# Reshaping a minibinder against a Bacteroidota esterase

Our target was an esterase from Bacteroidota, or possibly one domain of it: MALWFKKYTISDISWVIKDTMMEVLDMEFVEIGENTVSGRMPIGPKTIQTLKLLHGGASVALAETIGSVASYLIIDPEKFYCVGQSIYANHLNPGTKGYANALARPIRIGKTSHVWDIDITDDEGGLLCVCRLTMAIIKK

We began with this 63-residue minibinder: VEVANLSPAERAEFLRRVREASEAMDDSFGFFFDADGNLVVEDLDTGVVVQVTAEEFHELLFP

This is the structural model for those sequences.
């Protein structure tokens, strides 16, 4: 039994990407776990900064995206919606090639707020960024 | 975190309070996974922790 409001597959949430920043940055969802969500984003021309390293803001955009979707999967979409309230990030190592891989884990799920940890790793499992996201849950 | 040793009646009352808070849009209770991967709910005012099933989690937040 998963944490989610209903049984979701990746195809059920792919609509989130179309015509958004997520599509522009070539973000993909990878897995919906029992209580986690993972996705990835290429480290390349669309996501690098002046020194040809992964842009820290791109990492944060990926973290916000994956964590926001995780909150959406928990709530009843007929009665609630969710918005990002705050995100805190520490950039620990440069990303140079391959993918930035995000994994969102729940820290605490309340009625009106969800707190997520999101780790961004490279393809070798090296930690690039650690994020803490607070989502506000709002009754429609 | 250590799950409280509640009688069945005490557990029922605890969960009733969680449901009441949820209906009131009150954040006095928080759900998380403990170190063993169990889904638990904490009363954030008292620190009391109760283990719940995923079914109970959904019923408490989305009755």
């Amino acid at each position: 039994m998963a944490l989610w409001f209903k049984k979701y597959t990746i195809s059920d949430i792919s609509w989130v990407i179309k015509d958004t920043m997520m599509e522009v940055l070539d973000m993909e969802f990878v897995e919906i776990g029992e209580n986690t969500v993972s996705g990835r984003m290429p480290i390349g021309p669309k996501t690098i900064q002046t020194l040809k390293l992964l842009h820290g803001g791109a990492s944060v955009a990926l973290a916000e995206t994956i964590g926001s979707v995780a909150s959406y999967l928990i709530i009843d979409p007929e009665k609630f919606y969710c918005v990002g309230q705050s995100i805190y990030a520490n950039h620990l190592n440069p990303g140079t090639k391959g993918y930035a891989n995000a994994l969102a884990r729940p820290i605490r799920i309340g009625k009106t707020s969800h707190v997520w940890d999101i780790d961004i790793t490279d393809d070798e499992g090296g930690l690039l960024c650690v994020c803490r996201l607070t989502m506000a849950i709002i009754k429609k | 975190v250590e799950v409280a040793n509640l009688s069945p009646a005490e557990r029922a009352e605890f969960l009733r309070r969680v449901r009441e808070a949820s209906e009131a849009m009150d954040d006095s209770f928080g759900f998380f996974f403990d170190a063993d991967g169990n889904l638990v709910v904490e009363d954030l005012d008292t620190g009391v922790v109760v283990q719940v099933t995923a079914e109970e989690f959904h019923e408490l937040l989305f009755p």

The site combined the target's N-terminal segment, a patch around Ile74 and Phe80, and a strand running through Arg108 and Ile109 into a loop bearing Lys111 and Thr112. The binder's first strand paired with the target's through a backbone hydrogen bond from Phe31 to Ile109, while its second helix lay against the N-terminal segment and the patch.

Nothing was assayed, so every structure and every effect on binding was a model's prediction. Each mutant was made from the best design so far, the incumbent, and compared with it.

## Phenylalanine 29 to glutamate

With phenylalanine 29 changed to glutamate, the binder was predicted to bind far less strongly. Phe29 had only grazed the target's Gly110. Glu29 and the binder's Asp27 gained backbone hydrogen bonds to the target's Arg108, but that arginine lost its packing with Phe32 and its salt bridge with Glu42. Perhaps the phenylalanine had helped hold the binder's first strand in shape.

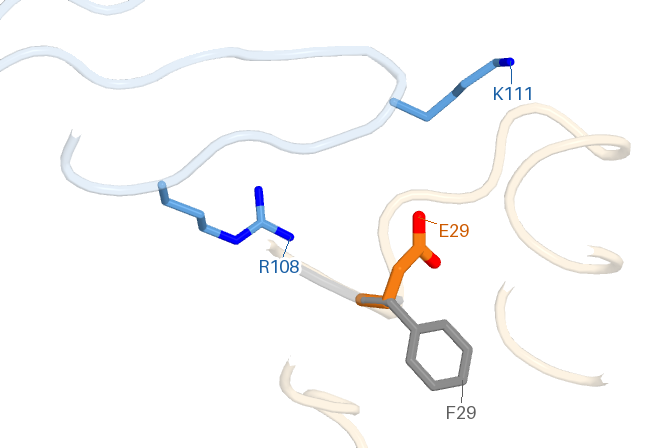
Phenylalanine 29 to glutamate near Arg108 and Lys111, with the old side chain gray, the new one orange and target residues blue. Here and below, any dashes link polar atoms that lie close in one sampled model; the text follows the consensus of the predictions, so the two can differ.

## Glycine 30 to valine

Our calculations indicated that glycine 30 to valine favored complex formation, and this mutant became the incumbent. Gly30, in the first strand, had scarcely reached the target's Arg108 and Ile109. Val30 packed against Arg108, and the binder's His58 picked up the target's Leu3. Valine suits strands, so it plausibly steadied this one while adding contact. The Glu42 salt bridge vanished here too, suggesting it was dispensable.

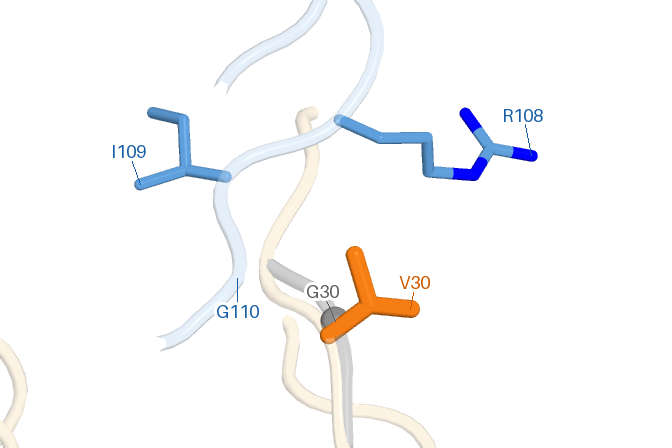
Glycine 30 to valine beside the target's Arg108, Ile109 and Gly110.

## Aspartate 27 to arginine, leucine 61 to phenylalanine, phenylalanine 62 to tyrosine

This triple change hurt predicted binding badly. Asp27, in a binder loop, had hydrogen-bonded to the target's Lys111 backbone and to Thr112; Arg27 merely leaned on Thr112. In the second helix, Phe61 kept the leucine's contacts and added the target's Gly110, while Tyr62 lost touch with Asp76. The missing hydrogen bonds were a likely cause, though no substitution was isolated.

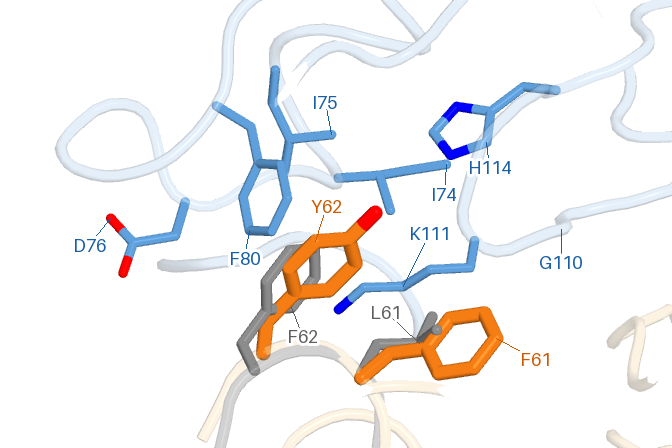
Leucine 61 to phenylalanine and phenylalanine 62 to tyrosine near the target's Ile74, Phe80 and Lys111.

## Phenylalanine 62 to asparagine

For phenylalanine 62 to asparagine, computed affinity roughly matched the incumbent's. Phe62 had rested against the target's Phe5, Ile74, Ile75, Asp76 and Phe80. Asn62 kept Phe5 and hydrogen-bonded to the Asp76 backbone, while the binder's Pro63 gained a backbone hydrogen bond to Lys79. Polar contacts apparently made up for lost packing, but the substitution was not kept.

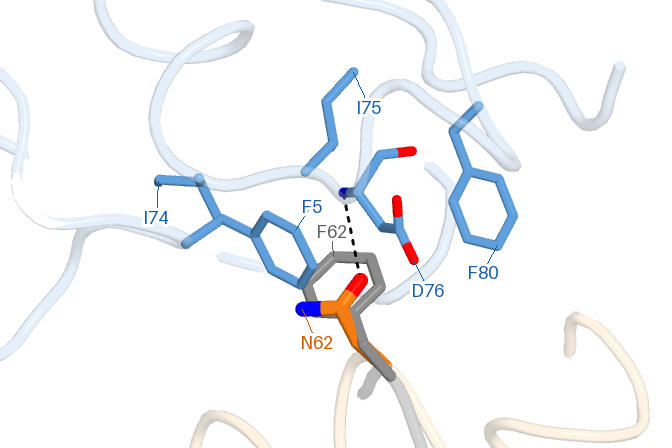
Phenylalanine 62 to asparagine among the target's Phe5, Ile74, Asp76 and Phe80.

## Alanine 35 to glutamate

The alanine 35 to glutamate substitution was essentially neutral for predicted affinity. Neither side chain at this loop position made lasting contact with the target, so the new charge presumably faced solvent. Alanine stayed.

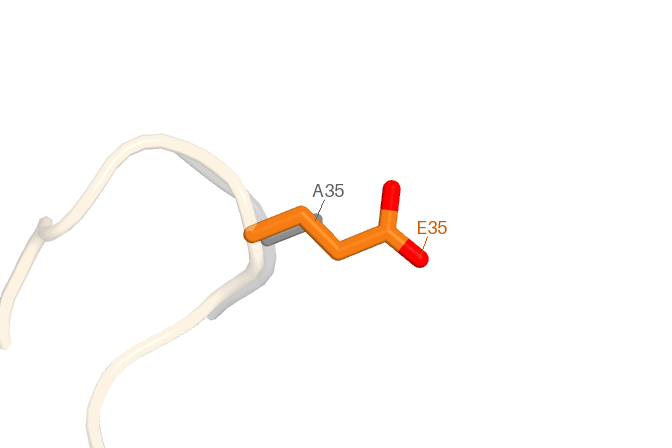
Alanine 35 to glutamate, with no target residue close enough to draw.

## Methionine 25 to threonine, phenylalanine 29 to alanine, leucine 39 to methionine

Given these substitutions, the binder was expected to bind far more weakly, and it could not be placed reliably on the target. Met25 had stretched from its loop across the target's Phe80, Lys111, Thr112 and Lys139, a span that threonine probably could not cover. Phe29 and Leu39 had offered little or no contact, but might have supported the fold.

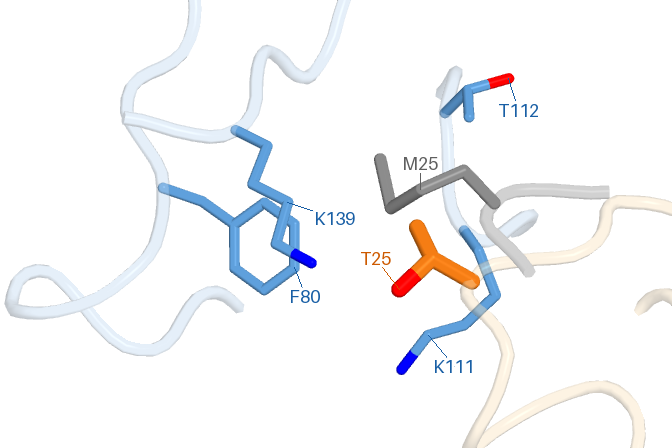
Methionine 25 to threonine near the target's Phe80, Lys111, Thr112 and Lys139.

## Methionine 25 to histidine, leucine 39 to isoleucine, phenylalanine 62 to glutamate

The calculations indicated that this combination strongly disfavored complex formation, leaving the binding geometry uncertain. Histidine lacked the flexible, nonpolar reach of Met25, and Glu62 could have brought negative charge near the target's Asp76. Leu39, in the second strand, had no stable contact to lose. We could not apportion the damage.

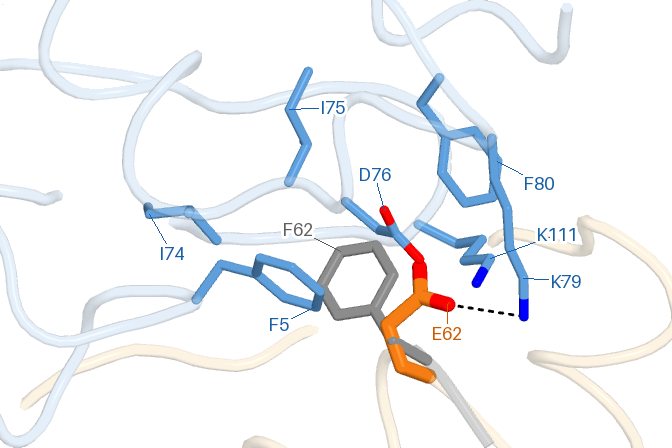
Phenylalanine 62 to glutamate near the target's Phe5, Ile74, Asp76 and Phe80.

## Aspartate 27 to arginine, phenylalanine 29 to leucine, histidine 58 to aspartate

These changes severely hurt modelled binding, and no trustworthy arrangement emerged. Arginine again displaced the hydrogen-bonding Asp27, and the ring at position 29 was gone. His58, in the second helix, had packed on the target's Leu3 and Trp4 and bonded to the Trp4 backbone, a setting that might not suit a negative charge. Any of them could have contributed.

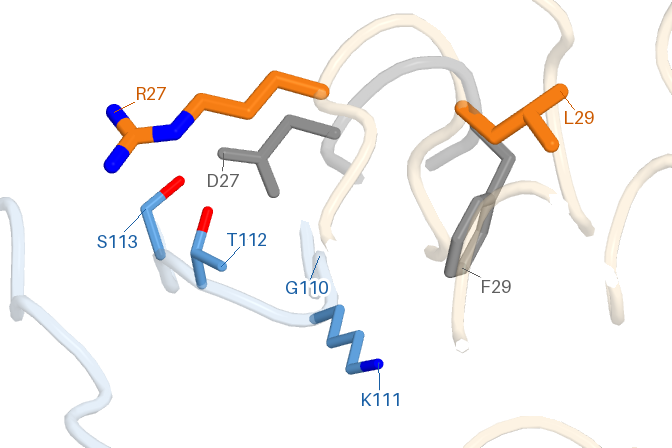
Aspartate 27 to arginine and phenylalanine 29 to leucine by the target's Gly110, Lys111 and Thr112.

## Leucine 61 to histidine

For leucine 61 to histidine, predicted affinity decreased relative to the incumbent. Like leucine, His61 packed on the target's Lys111 and bonded to it through the backbone. Elsewhere, the binder's Ala54 moved from the target's Met1 to Ala2, and His58 lost Leu3. The polar ring may have unsettled the helix, although its own contacts did not explain the decline.

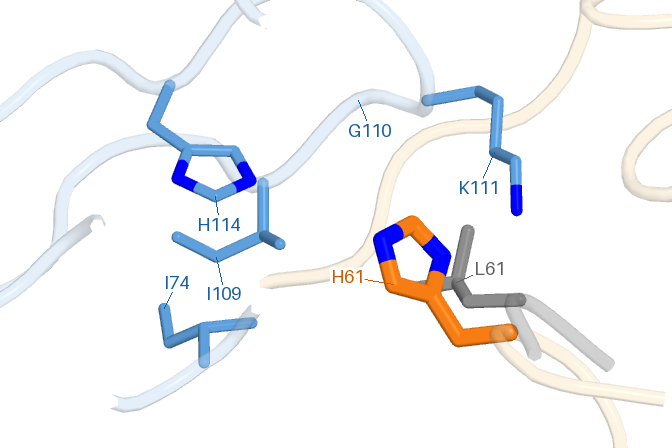
Leucine 61 to histidine near the target's Ile74, Ile109 and Lys111.

## Valine 40 to leucine

The valine 40 to leucine substitution left computed affinity about the same. Neither residue engaged the target from this spot in the second strand, and the binder seemed to accommodate the extra carbon. Valine was retained.

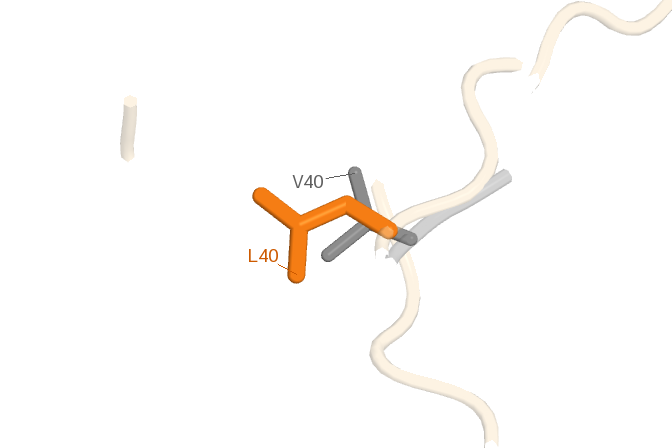
Valine 40 to leucine, too far from the target for any of its residues to appear.

## Histidine 58 to lysine

With histidine 58 changed to lysine, the binder was predicted to bind about as strongly as before. Lys58 gave up packing on the target's Leu3 and Trp4, but hydrogen-bonded to the backbone of Ala2 as well as Trp4. A hydrogen-bond donor seemed sufficient here, without a ring. The incumbent stood.

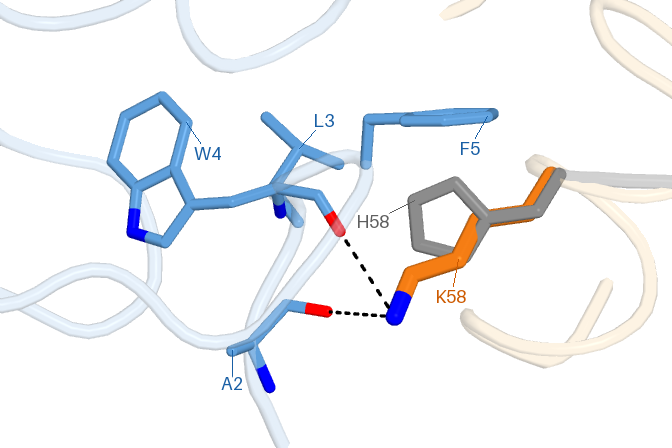
Histidine 58 to lysine beside the target's Ala2, Leu3 and Trp4.

## Leucine 39 to tyrosine

Our calculations found leucine 39 to tyrosine roughly neutral toward complex formation. Where leucine had made no lasting contact, Tyr39 reached the target's Ala2 and hydrogen-bonded to its Glu34. The binder gained further packing on Ala2 and Lys111, but Met25 lost Lys139, Ala54 lost Met1 and Phe57 lost Ile74. Gains and losses apparently cancelled, and leucine remained.

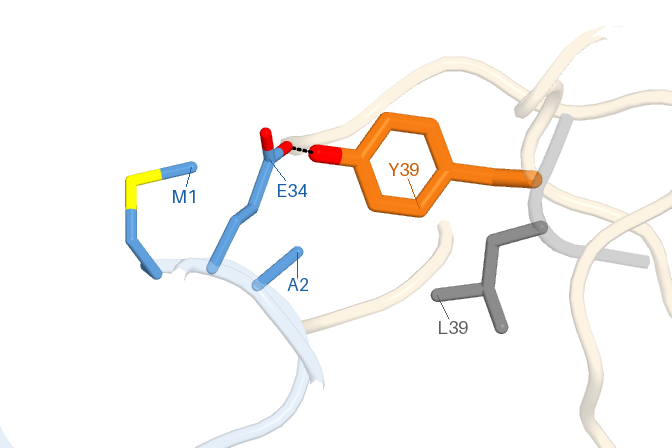
Leucine 39 to tyrosine near the target's Met1, Ala2 and Glu34.

## Phenylalanine 57 to tryptophan

The phenylalanine 57 to tryptophan change greatly hurt predicted binding. From the second helix, Phe57 had nestled among the target's Leu3, Ile74 and Ile109. Trp57 added a hydrogen bond to the Ala2 backbone but lost Ile74. The binder's Phe33 and His58 also let go of Leu3, and Ala54 of Met1. The larger ring probably overfilled this hydrophobic space.

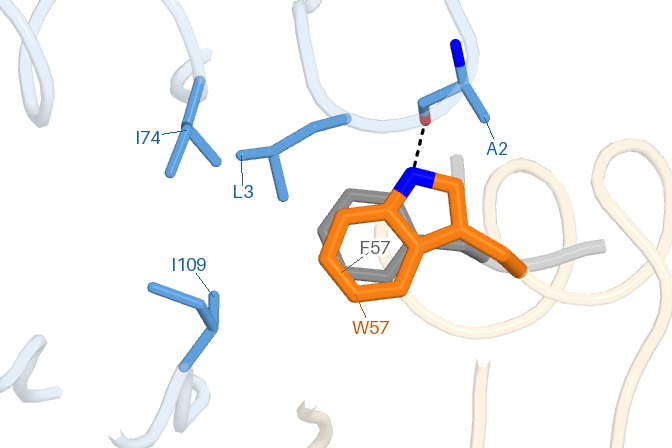
Phenylalanine 57 to tryptophan among the target's Ala2, Leu3, Ile74 and Ile109.

## Histidine 58 to asparagine, phenylalanine 62 to asparagine, proline 63 to alanine

For this mutant, predicted affinity increased, and it became the incumbent. Asn58 shed the histidine's packing but kept the bond to the target's Trp4 backbone. Asn62 gave up Phe80, still packed on Phe5, Ile75 and Asp76, and hydrogen-bonded to the backbones of Ile74 and Asp76 and, through its own backbone, to Lys79. Where Pro63 had only brushed Lys79, Ala63 made a backbone hydrogen bond to Lys111.

Nearby, the binder's Leu61 shifted its packing from Lys111 to Ile109, Ser22 settled against Lys111, and Ala54 lost Met1. Since Asn62 alone had been neutral, the gain presumably required one or both of its companions.

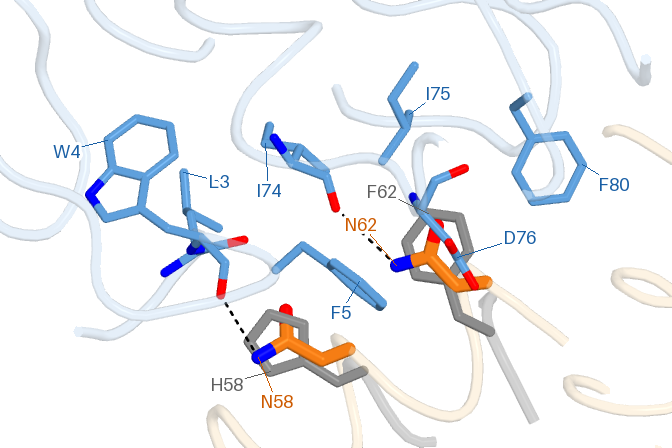
Histidine 58 and phenylalanine 62, each to asparagine, near the target's Trp4, Phe5, Ile74 and Asp76.

## Methionine 25 to aspartate, aspartate 26 to tryptophan, valine 30 to threonine

These substitutions sharply reduced expected affinity and left no dependable model of the complex. A short, charged residue replaced Met25, and a bulky ring replaced Asp26, which had just skimmed the target's Lys111. Threonine kept the shape of Val30 but introduced a hydroxyl where valine had packed on Arg108 and Ile109. Lost nonpolar contact was one plausible explanation.

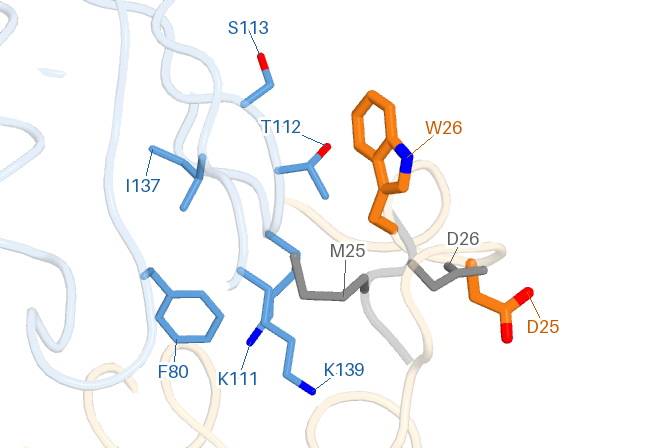
Methionine 25 to aspartate and aspartate 26 to tryptophan, laid onto the earlier design's pose near the target's Phe80, Lys111 and Thr112.

## Phenylalanine 32 to tryptophan, leucine 39 to methionine, alanine 54 to valine

Edited this way, the binder was predicted to bind less strongly. Trp32 lay against the target's Arg108, as phenylalanine had. Leu39 had by now come to pack on the target's Leu3, which Met39 hardly reached, and Val54 touched Met1 where alanine had touched Ala2. A looser fit around Leu3 might have mattered, but these modest shifts identified no single cause.

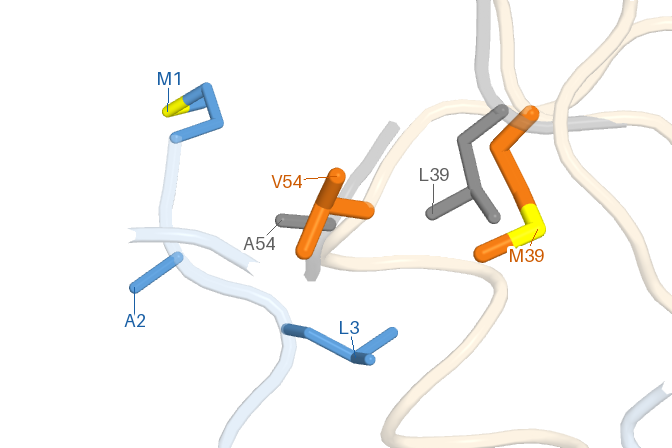
Alanine 54 to valine and leucine 39 to methionine near the target's Met1, Ala2 and Leu3.

## Aspartate 27 to tyrosine, phenylalanine 33 to serine, alanine 63 to glycine

The calculations indicated that this trio heavily disfavored complex formation, with no convincing placement of the binder. Tyrosine was unlikely to reproduce the hydrogen bonds of Asp27, and serine lacked the ring with which Phe33 had covered the target's Leu3, Asn35 and Pro106. Glycine may also have loosened the binder's tail, which had bonded to Lys111. Their effects could not be separated.

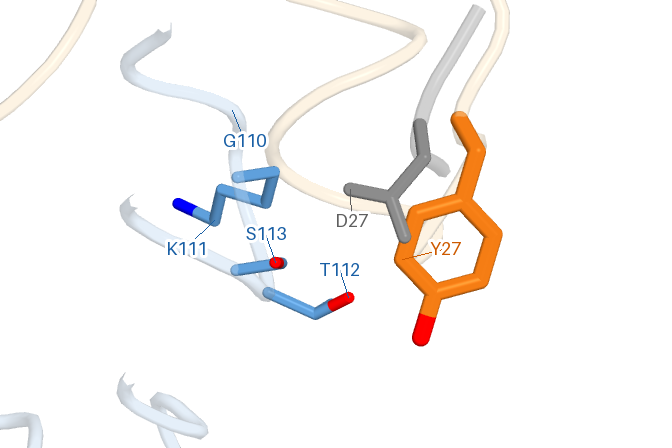
Aspartate 27 to tyrosine, laid onto the earlier design's pose by the target's Lys111, Thr112 and Ser113.

## What the predictions favored

The best design carried glycine 30 to valine, histidine 58 to asparagine, phenylalanine 62 to asparagine and proline 63 to alanine. It had a confidently modelled interface and was predicted to bind far better than the starting binder. Its sequence was: VEVANLSPAERAEFLRRVREASEAMDDSFVFFFDADGNLVVEDLDTGVVVQVTAEEFNELLNA

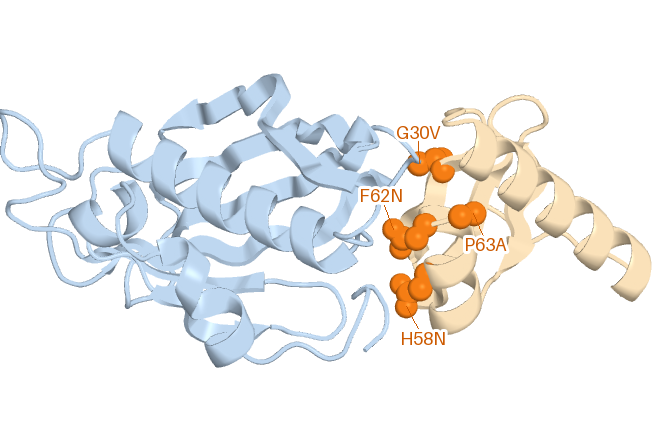
The final complex, with the target pale blue, the binder pale orange and the side chains that differ from the start as orange spheres.

The predictions favored a binder strand paired with the target's Ile109 through Phe31, with valine at 30 and an aromatic ring at 32 against Arg108, and Phe33 over Leu3 and Pro106. In the preceding loop, they favored a long, nonpolar Met25 and a short, hydrogen-bonding Asp27 against the target's Lys111 and Thr112. Every mutant replacing either fared far worse, though always alongside other substitutions.

In the second helix, they favored the hydrophobic Phe57 and Leu61 by the target's Ile109, with Asn58, Asn62 and Ala63, as a set, supplying hydrogen bonds to the target's N-terminal segment, the Ile74 to Lys79 stretch and Lys111. Changes tried at binder positions 35 and 40, away from the target, made little difference. The predictions argued against tryptophan at 57, histidine at 61, and replacing Phe29, particularly with glutamate, even though it had scarcely met the target.